The target was a bacterial NADH-quinone oxidoreductase, possibly just one domain of it. Its binding site spanned helices, strands and loops, mixing aromatic and aliphatic surfaces with charged side chains.

Target sequence: MFPDVPRVPKALSRDYFNYRKRLQKGQSMPTEGQKKLLEELKNSFTRALPEGRITSGDYARTGCHLEVRMSDAGMRRIAREMKERRFHLETITAVDFPDSFELVYLYSTYYQDFCRVIARILISKEASPVSVSSIYPGACWLEREIYDFFGIRFTEHPDLRRILNPDNADYFPLLKTFGKTKLTEEIDDILC

The starting design was a 63-residue minibinder with two helices: SEEEEEREYFRLLAKYMKIFELLDRLAEEAMKNMSDEEYRYLRRQLMEKAAEVDAQMQEILNN

The two are predicted to dock like this:
Amino acid sequence: MFPDVPRVPKALSRDYFNYRKRLQKGQSMPTEGQKKLLEELKNSFTRALPEGRITSGDYARTGCHLEVRMSDAGMRRIAREMKERRFHLETITAVDFPDSFELVYLYSTYYQDFCRVIARILISKEASPVSVSSIYPGACWLEREIYDFFGIRFTEHPDLRRILNPDNADYFPLLKTFGKTKLTEEIDDILC
Amino acid sequence: SEEEEEREYFRLLAKYMKIFELLDRLAEEAMKNMSDEEYRYLRRQLMEKAAEVDAQMQEILNN
Repeated sequence: MFPDVPRVPKALSRDYFNYRKRLQKGQSMPTEGQKKLLEELKNSFTRALPEGRITSGDYARTGCHLEVRMSDAGMRRIAREMKERRFHLETITAVDFPDSFELVYLYSTYYQDFCRVIARILISKEASPVSVSSIYPGACWLEREIYDFFGIRFTEHPDLRRILNPDNADYFPLLKTFGKTKLTEEIDDILC
Repeated sequence: SEEEEEREYFRLLAKYMKIFELLDRLAEEAMKNMSDEEYRYLRRQLMEKAAEVDAQMQEILNN
């Protein structure tokens, strides 16, 4: 029973809309709700990642409000914090450096206050980071893509394998082959 | 008017957030009973729609 549209008080909606307009013009003064959320996140991350590096970002310049850097298995702790606070995992990417990879996790929430968090972990080329798919099922596919492109193996992944034969994978002529379910009906509705 | 723009922006934002909810539910279903090809296709469609909605939101914000 998740509602289609989040309810936002009229005064908060106007403040948030005005914030987004300012942000589009290169201004990044946070709302009071956003300030509170960011402070709570910083405190939580500091506690969860004693050796992590947490920095505030100028969203207009950097594309994120908060950046956390860590060196190892803190990845799942961060993912749990994000999930509990209703952030979506938008993407996982990898950057290929001469002696290492950097995994980059992008989390966003629009639920009450817009907030974007980037989590970065630097790993050796031989490392096997832990999967976050047990927390974010969408990570399952994203981690397989990274494995396919870079050979990075994710431990505890439920089905880590190459993505086979992508030549015609972008075209599925008939949605009818998926069957009719509440999920596929909702997808069809949103796509119209 | 600014009120009309605000209402349209939040209508689009709600749609954008719903798309990500559907992406999460789709990923869960894919782990149970969906081929890679079916998942990739539906995910692609949802991501393309999200990009369209985001572009519409950006147009409003640029006014």

All structures and binding outcomes described here were computed predictions, not measurements. Each trial was built on and compared with the parent sequence, meaning the best design up to that point.

The first trial tested Glu2Asp, which shortened a first-helix side chain that had no lasting contact with the target. Predicted binding hardly changed, and the parent sequence stayed. Asp2 found no steady partner either, which probably explained the indifference.

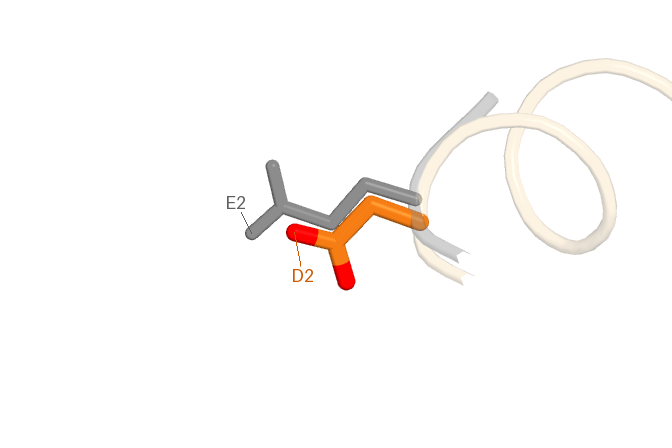
Glu2Asp, with the old side chain gray and the new one orange; target residues are blue in close-ups, but none is near enough to appear here. Each close-up shows one of several predicted models, with close polar atoms joined by dashes; some don't hold up in repeat predictions, and the text doesn't count them.

The second trial combined Glu5Phe, Arg25Phe, Asp36Arg and Arg40Pro. Binder Glu5 had formed a salt bridge with target Lys21, Arg25 with target Glu186, and Asp36 with target Arg144 and Arg161, while Arg40 lay against target Trp141 and Pro166. Together, these mutations greatly weakened modelled binding and were dropped. The binder could not be placed reliably. Lost salt bridges, charge repulsion and a proline within a helix were all plausible causes, but none was isolated.

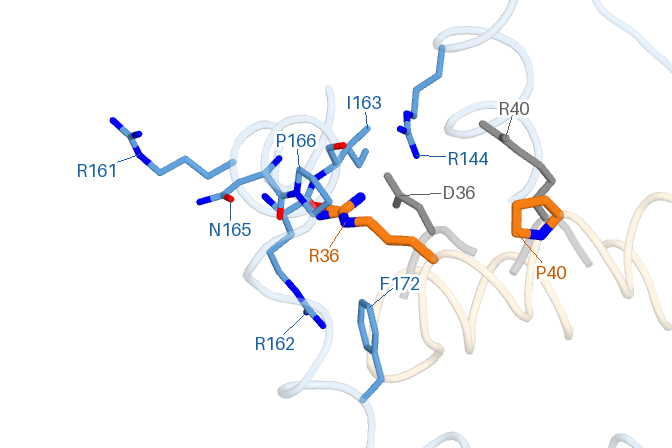
Asp36Arg and Arg40Pro near target Arg144, Arg161 and Pro166.

Phe10Tyr, Leu22Phe, Asp24Asn and Leu46Glu came next. Binder Phe10 had touched target Ser13, Tyr16 and Phe17, Asp24 had hydrogen-bonded to target His88, and both leucines had met the target helix bearing Ile187. The set was expected to weaken binding and was not kept. With no dependable model of the complex, crowding or added charge at a nonpolar contact could only be suspected.

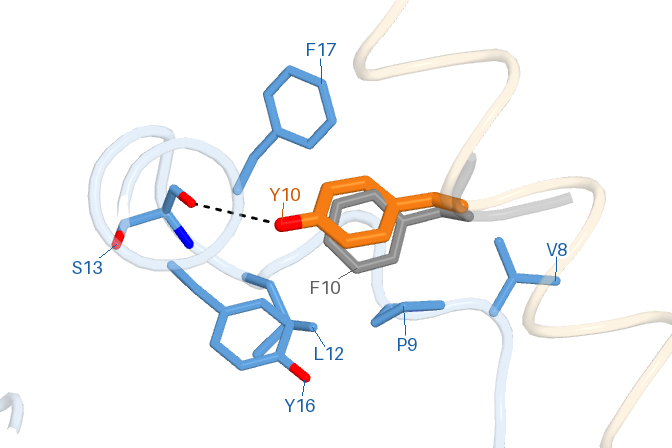
Phe10Tyr near target Leu12, Ser13, Tyr16 and Phe17.

The fourth trial turned to Glu6Trp, where the first-helix glutamate had rested on target Arg14 and Phe17. It helped predicted binding and entered the parent sequence. Trp6 kept both contacts and added target Ser13, while binder Glu3 gained a salt bridge to target Arg14. The broad indole ring probably covered the phenyl ring and the arginine's nonpolar stem better than glutamate could.

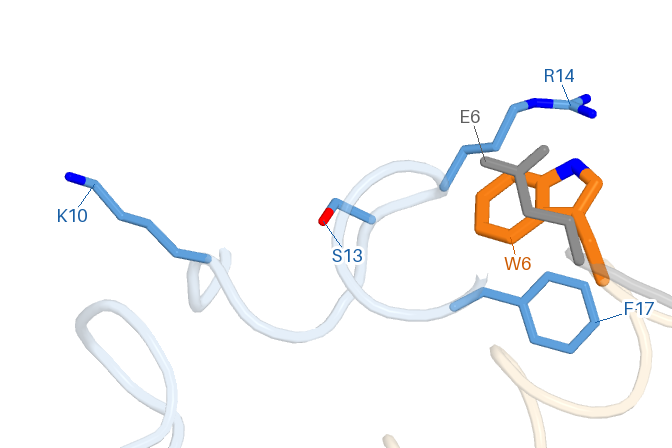
Glu6Trp beside target Ser13, Arg14 and Phe17.

Tyr41Phe removed the hydroxyl from a second-helix ring that now lay on target Tyr171. This small deletion in the binder weakened computed binding and was set aside. Phe41 met target Phe172 instead, and binder Ala14 and Met17 lost touch with target Leu12. The hydroxyl may have influenced how the ring sat against this loop, though no hydrogen bond was evident.

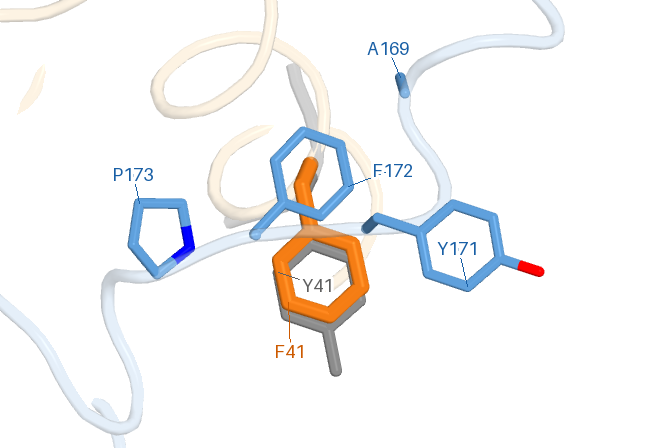
Tyr41Phe beside target Tyr171 and Phe172.

Ala27Gln enlarged a first-helix residue that sat against target Pro137. It was expected to weaken binding greatly, so alanine stayed. Gln27 reached target Pro137, Gly138 and Cys140 and hydrogen-bonded to the backbone of target Trp141. However, binder Asp24 lost its bond to target His88, and binder Met31 left target Pro137. The longer side chain may have wedged apart surfaces that alanine let approach closely.

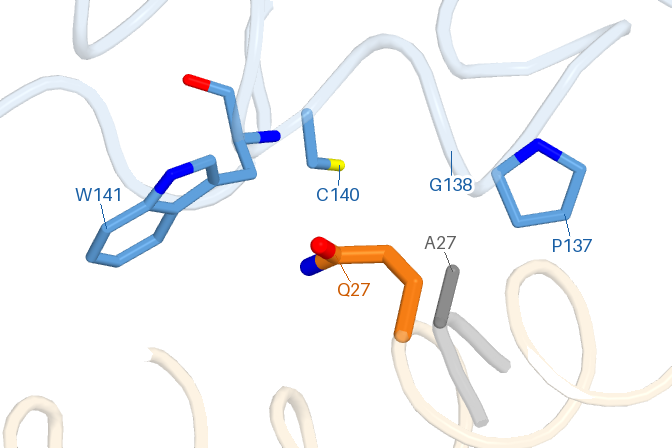
Ala27Gln with target Pro137, Gly138, Cys140 and Trp141.

The seventh trial concerned Phe10Glu, at a binder ring that leaned on target Leu12 in the parent sequence. It hurt predicted binding and was discarded. Glu10 only grazed target Lys10, and binder Leu13 and Ala14 also lost target Leu12. A carboxylate was probably a poor substitute in this hydrophobic cluster.

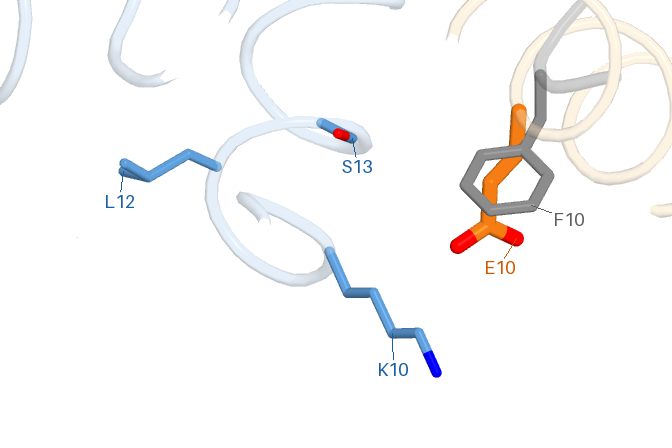
Phe10Glu near target Lys10, Leu12 and Ser13.

Phe10Trp placed a larger ring at the same contact with target Leu12. This aromatic swap in the binder weakened modelled binding and was not retained. Trp10 had no persistent partner, and binder Met17 slipped off target Leu12. Shape apparently mattered here as well as hydrophobicity.

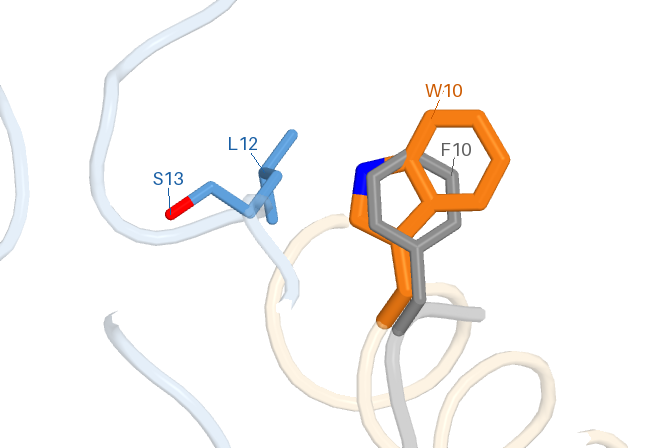
Phe10Trp near target Leu12 and Ser13.

Glu2His revisited the binder glutamate that had no steady hold on the target. It was expected to weaken binding, and Glu2 remained. His2 settled against target Phe17, while contacts with target Leu12 and Tyr171 disappeared elsewhere. The local contact did not explain the result.

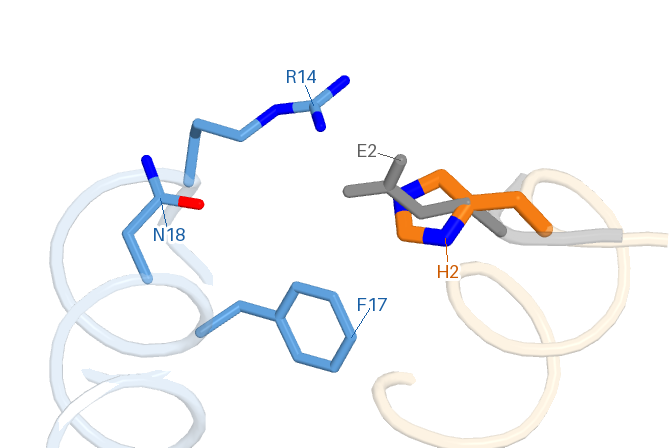
Glu2His with target Arg14, Phe17 and Asn18.

The tenth trial took up Glu28Met, at a first-helix position resting on target Pro137. It hurt computed binding and was left out. Met28 touched the same proline, so the site itself offered no clear reason, although binder Asp24 lost its hydrogen bond to target His88 one turn away.

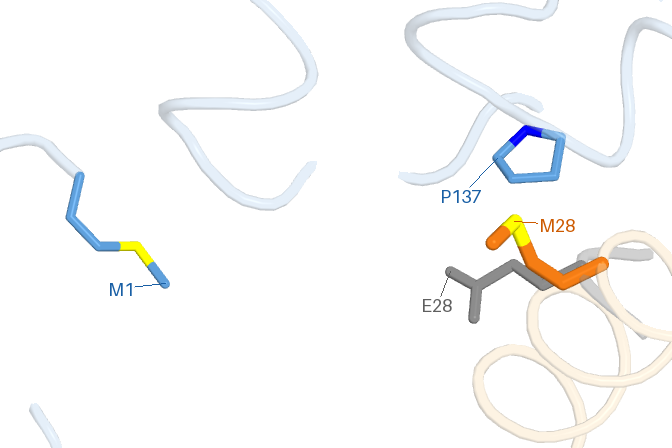
Glu28Met near target Met1 and Pro137.

Phe10Tyr, now on its own, added a hydroxyl to the ring that touched target Leu12. This addition to the binder weakened predicted binding, so phenylalanine stayed. Tyr10 contacted target Ala11, Leu12, Ser13 and Phe17 and hydrogen-bonded to the backbone of the last two, yet binder Leu13 and Ala14 lost target Leu12. All three single replacements of Phe10 thus cost neighboring residues their contact with that leucine, suggesting that phenylalanine best suited the cluster as a whole.

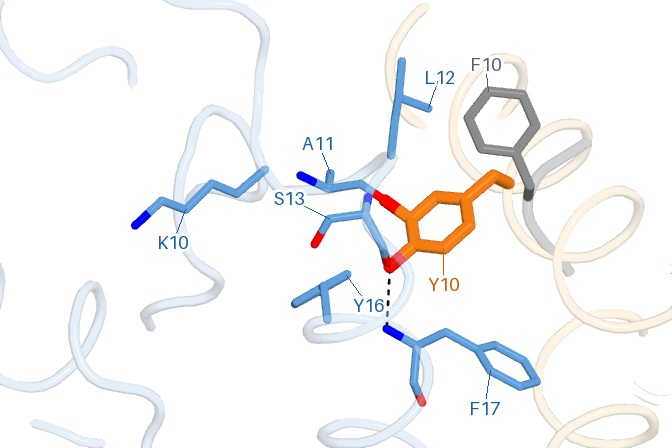
Phe10Tyr among target Ala11, Leu12, Ser13 and Phe17.

Met17Asp put a short acid in place of a first-helix methionine that lay against target Pro9, Leu12, Tyr110 and Tyr111. It was expected to improve binding and joined Trp6 in the parent sequence. Asp17 formed a salt bridge with target Arg86 and a hydrogen bond with target His88. The binder also shifted, bringing its Tyr9 onto target Tyr110 and letting its Trp6 bond to the backbone of target Leu12. The polar pairing, the new seating or both could have outweighed the lost nonpolar contacts.

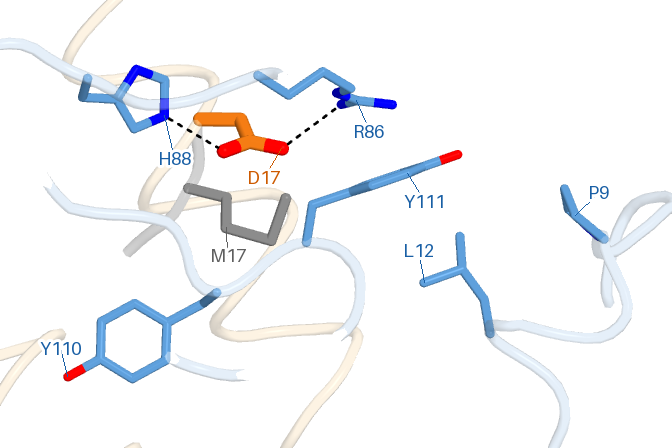
Met17Asp with target Leu12, Arg86, His88, Tyr110 and Tyr111.

The thirteenth trial examined Lys49Val in the second helix, where lysine had lain along target Leu191 and hydrogen-bonded to its backbone. It helped predicted binding and was carried forward. Val49 only brushed target Ile190 and Leu191. A compact nonpolar residue may have suited these aliphatic neighbors better than a charge, but such light contact did not fully explain the gain.

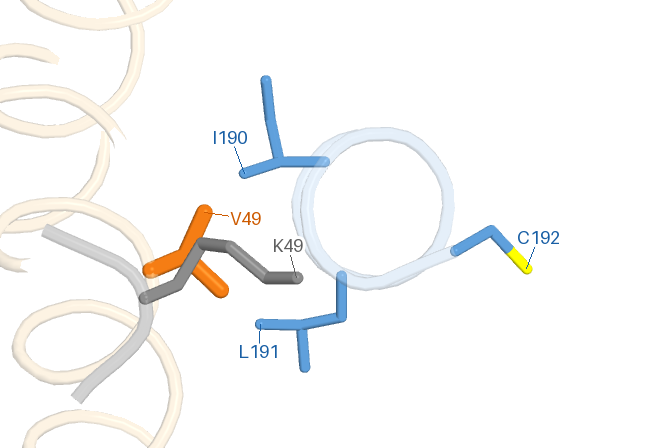
Lys49Val near target Ile190, Leu191 and Cys192.

Leu46Ala trimmed a second-helix leucine that touched target Ile187. This truncation in the binder left modelled binding about as it was, and the parent sequence kept leucine. Ala46 scarcely reached target Leu191, but binder Leu26 gained contact with target Leu183, perhaps offsetting the loss.

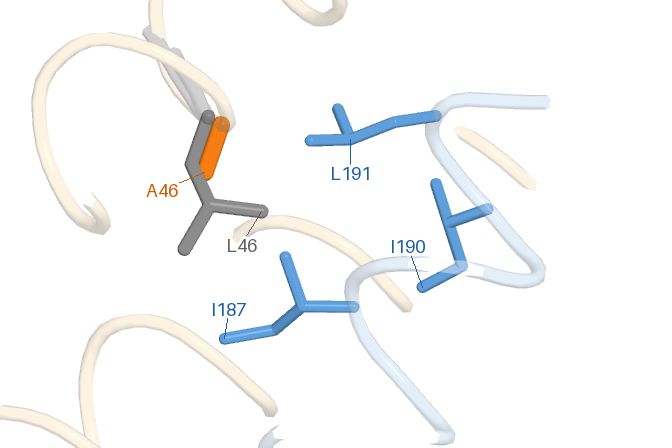
Leu46Ala near target Ile187, Ile190 and Leu191.

Arg7Glu, Leu26Met, Glu28Ile and Tyr41Phe were tried together. In the binder, Arg7 had lacked a steady partner, Leu26 had skimmed target Leu183 and Ile187, Glu28 had rested on target Pro137, and Tyr41 had met target Tyr171 and Phe172. The combination was expected to improve binding, and all four entered the parent sequence. Glu7 remained free, while Met26 lay against target Ile187, Ile28 against target Pro137 and Phe41 against target Leu174. Binder Tyr16 also gained a hydrogen bond to target Ser108. Better nonpolar fit was a plausible reason, but no single mutation could be credited. Tyr41Phe alone had been unfavorable earlier, so either its effect depended on context or the others outweighed it.

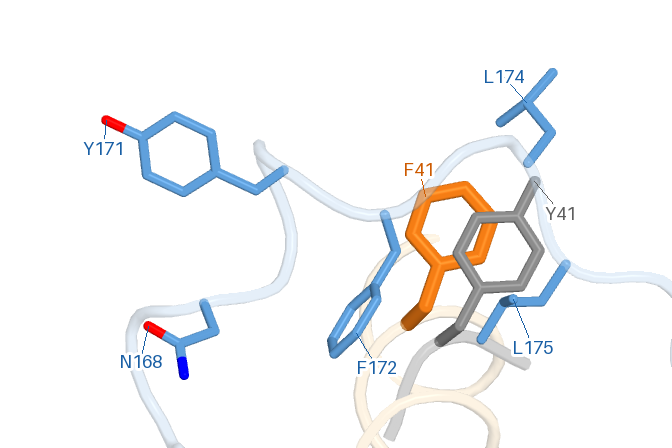
Tyr41Phe with target Tyr171, Phe172, Leu174 and Leu175.

The sixteenth trial addressed Asp54Phe in the second helix. The aspartate had formed a salt bridge with target Arg116 and a hydrogen bond with target Tyr110, though it sat near the like charge of target Glu90. The mutation badly hurt predicted binding and was rejected. Phe54 lay against target Tyr110, Phe114 and Arg116 but could make neither polar bond, and binder Tyr9 lost its hold on target Tyr110. That network was probably worth more than added aromatic contact or relief from repulsion.

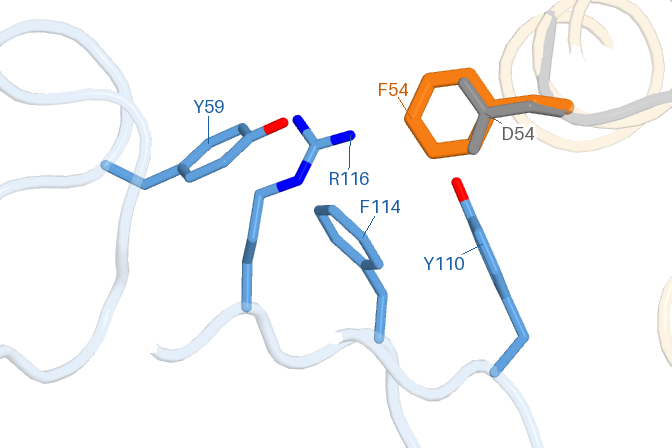
Asp54Phe among target Tyr59, Tyr110, Phe114 and Arg116.

The best design overall came from the fifteenth trial and carried Glu6Trp, Arg7Glu, Met17Asp, Leu26Met, Glu28Ile, Tyr41Phe and Lys49Val. It was predicted to bind far better than the starting design, with a confidently modelled interface.

Final sequence: SEEEEWEEYFRLLAKYDKIFELLDRMAIEAMKNMSDEEYRFLRRQLMEVAAEVDAQMQEILNN

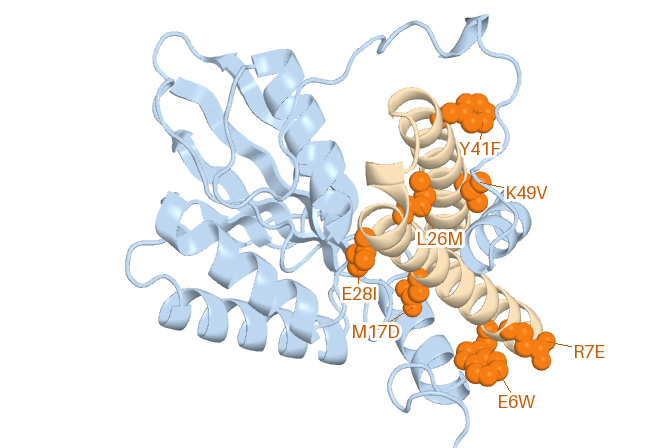
The whole final complex, with the target pale blue, the binder pale orange and the side chains that differ from the start as orange spheres.

For this target, the predictions favored aromatic residues early in the binder's first helix: tryptophan at position 6 against target Arg14 and Phe17, and phenylalanine at 10 against target Leu12. They favored aspartate at binder position 17, facing target His88, and at 54, facing target Tyr110 and Arg116, along with a small alanine at 27 against target Pro137. Valine was preferred to lysine at binder position 49, near target Ile190, while 46 tolerated alanine. Nonpolar residues at binder positions 26, 28 and 41 were supported only as a group. The salt bridges of binder Glu5, Arg25 and Asp36 were present in both the starting and final models but were never tested separately.

The predictions disfavored glutamine's bulk at binder position 27, a phenyl ring in place of Asp54, every tested replacement of Phe10, and the single mutations Glu2His, Glu28Met and Tyr41Phe. Several unfavorable side chains made extra contacts of their own while other residues lost theirs, so the models favored fit across the interface over the reach of any one residue.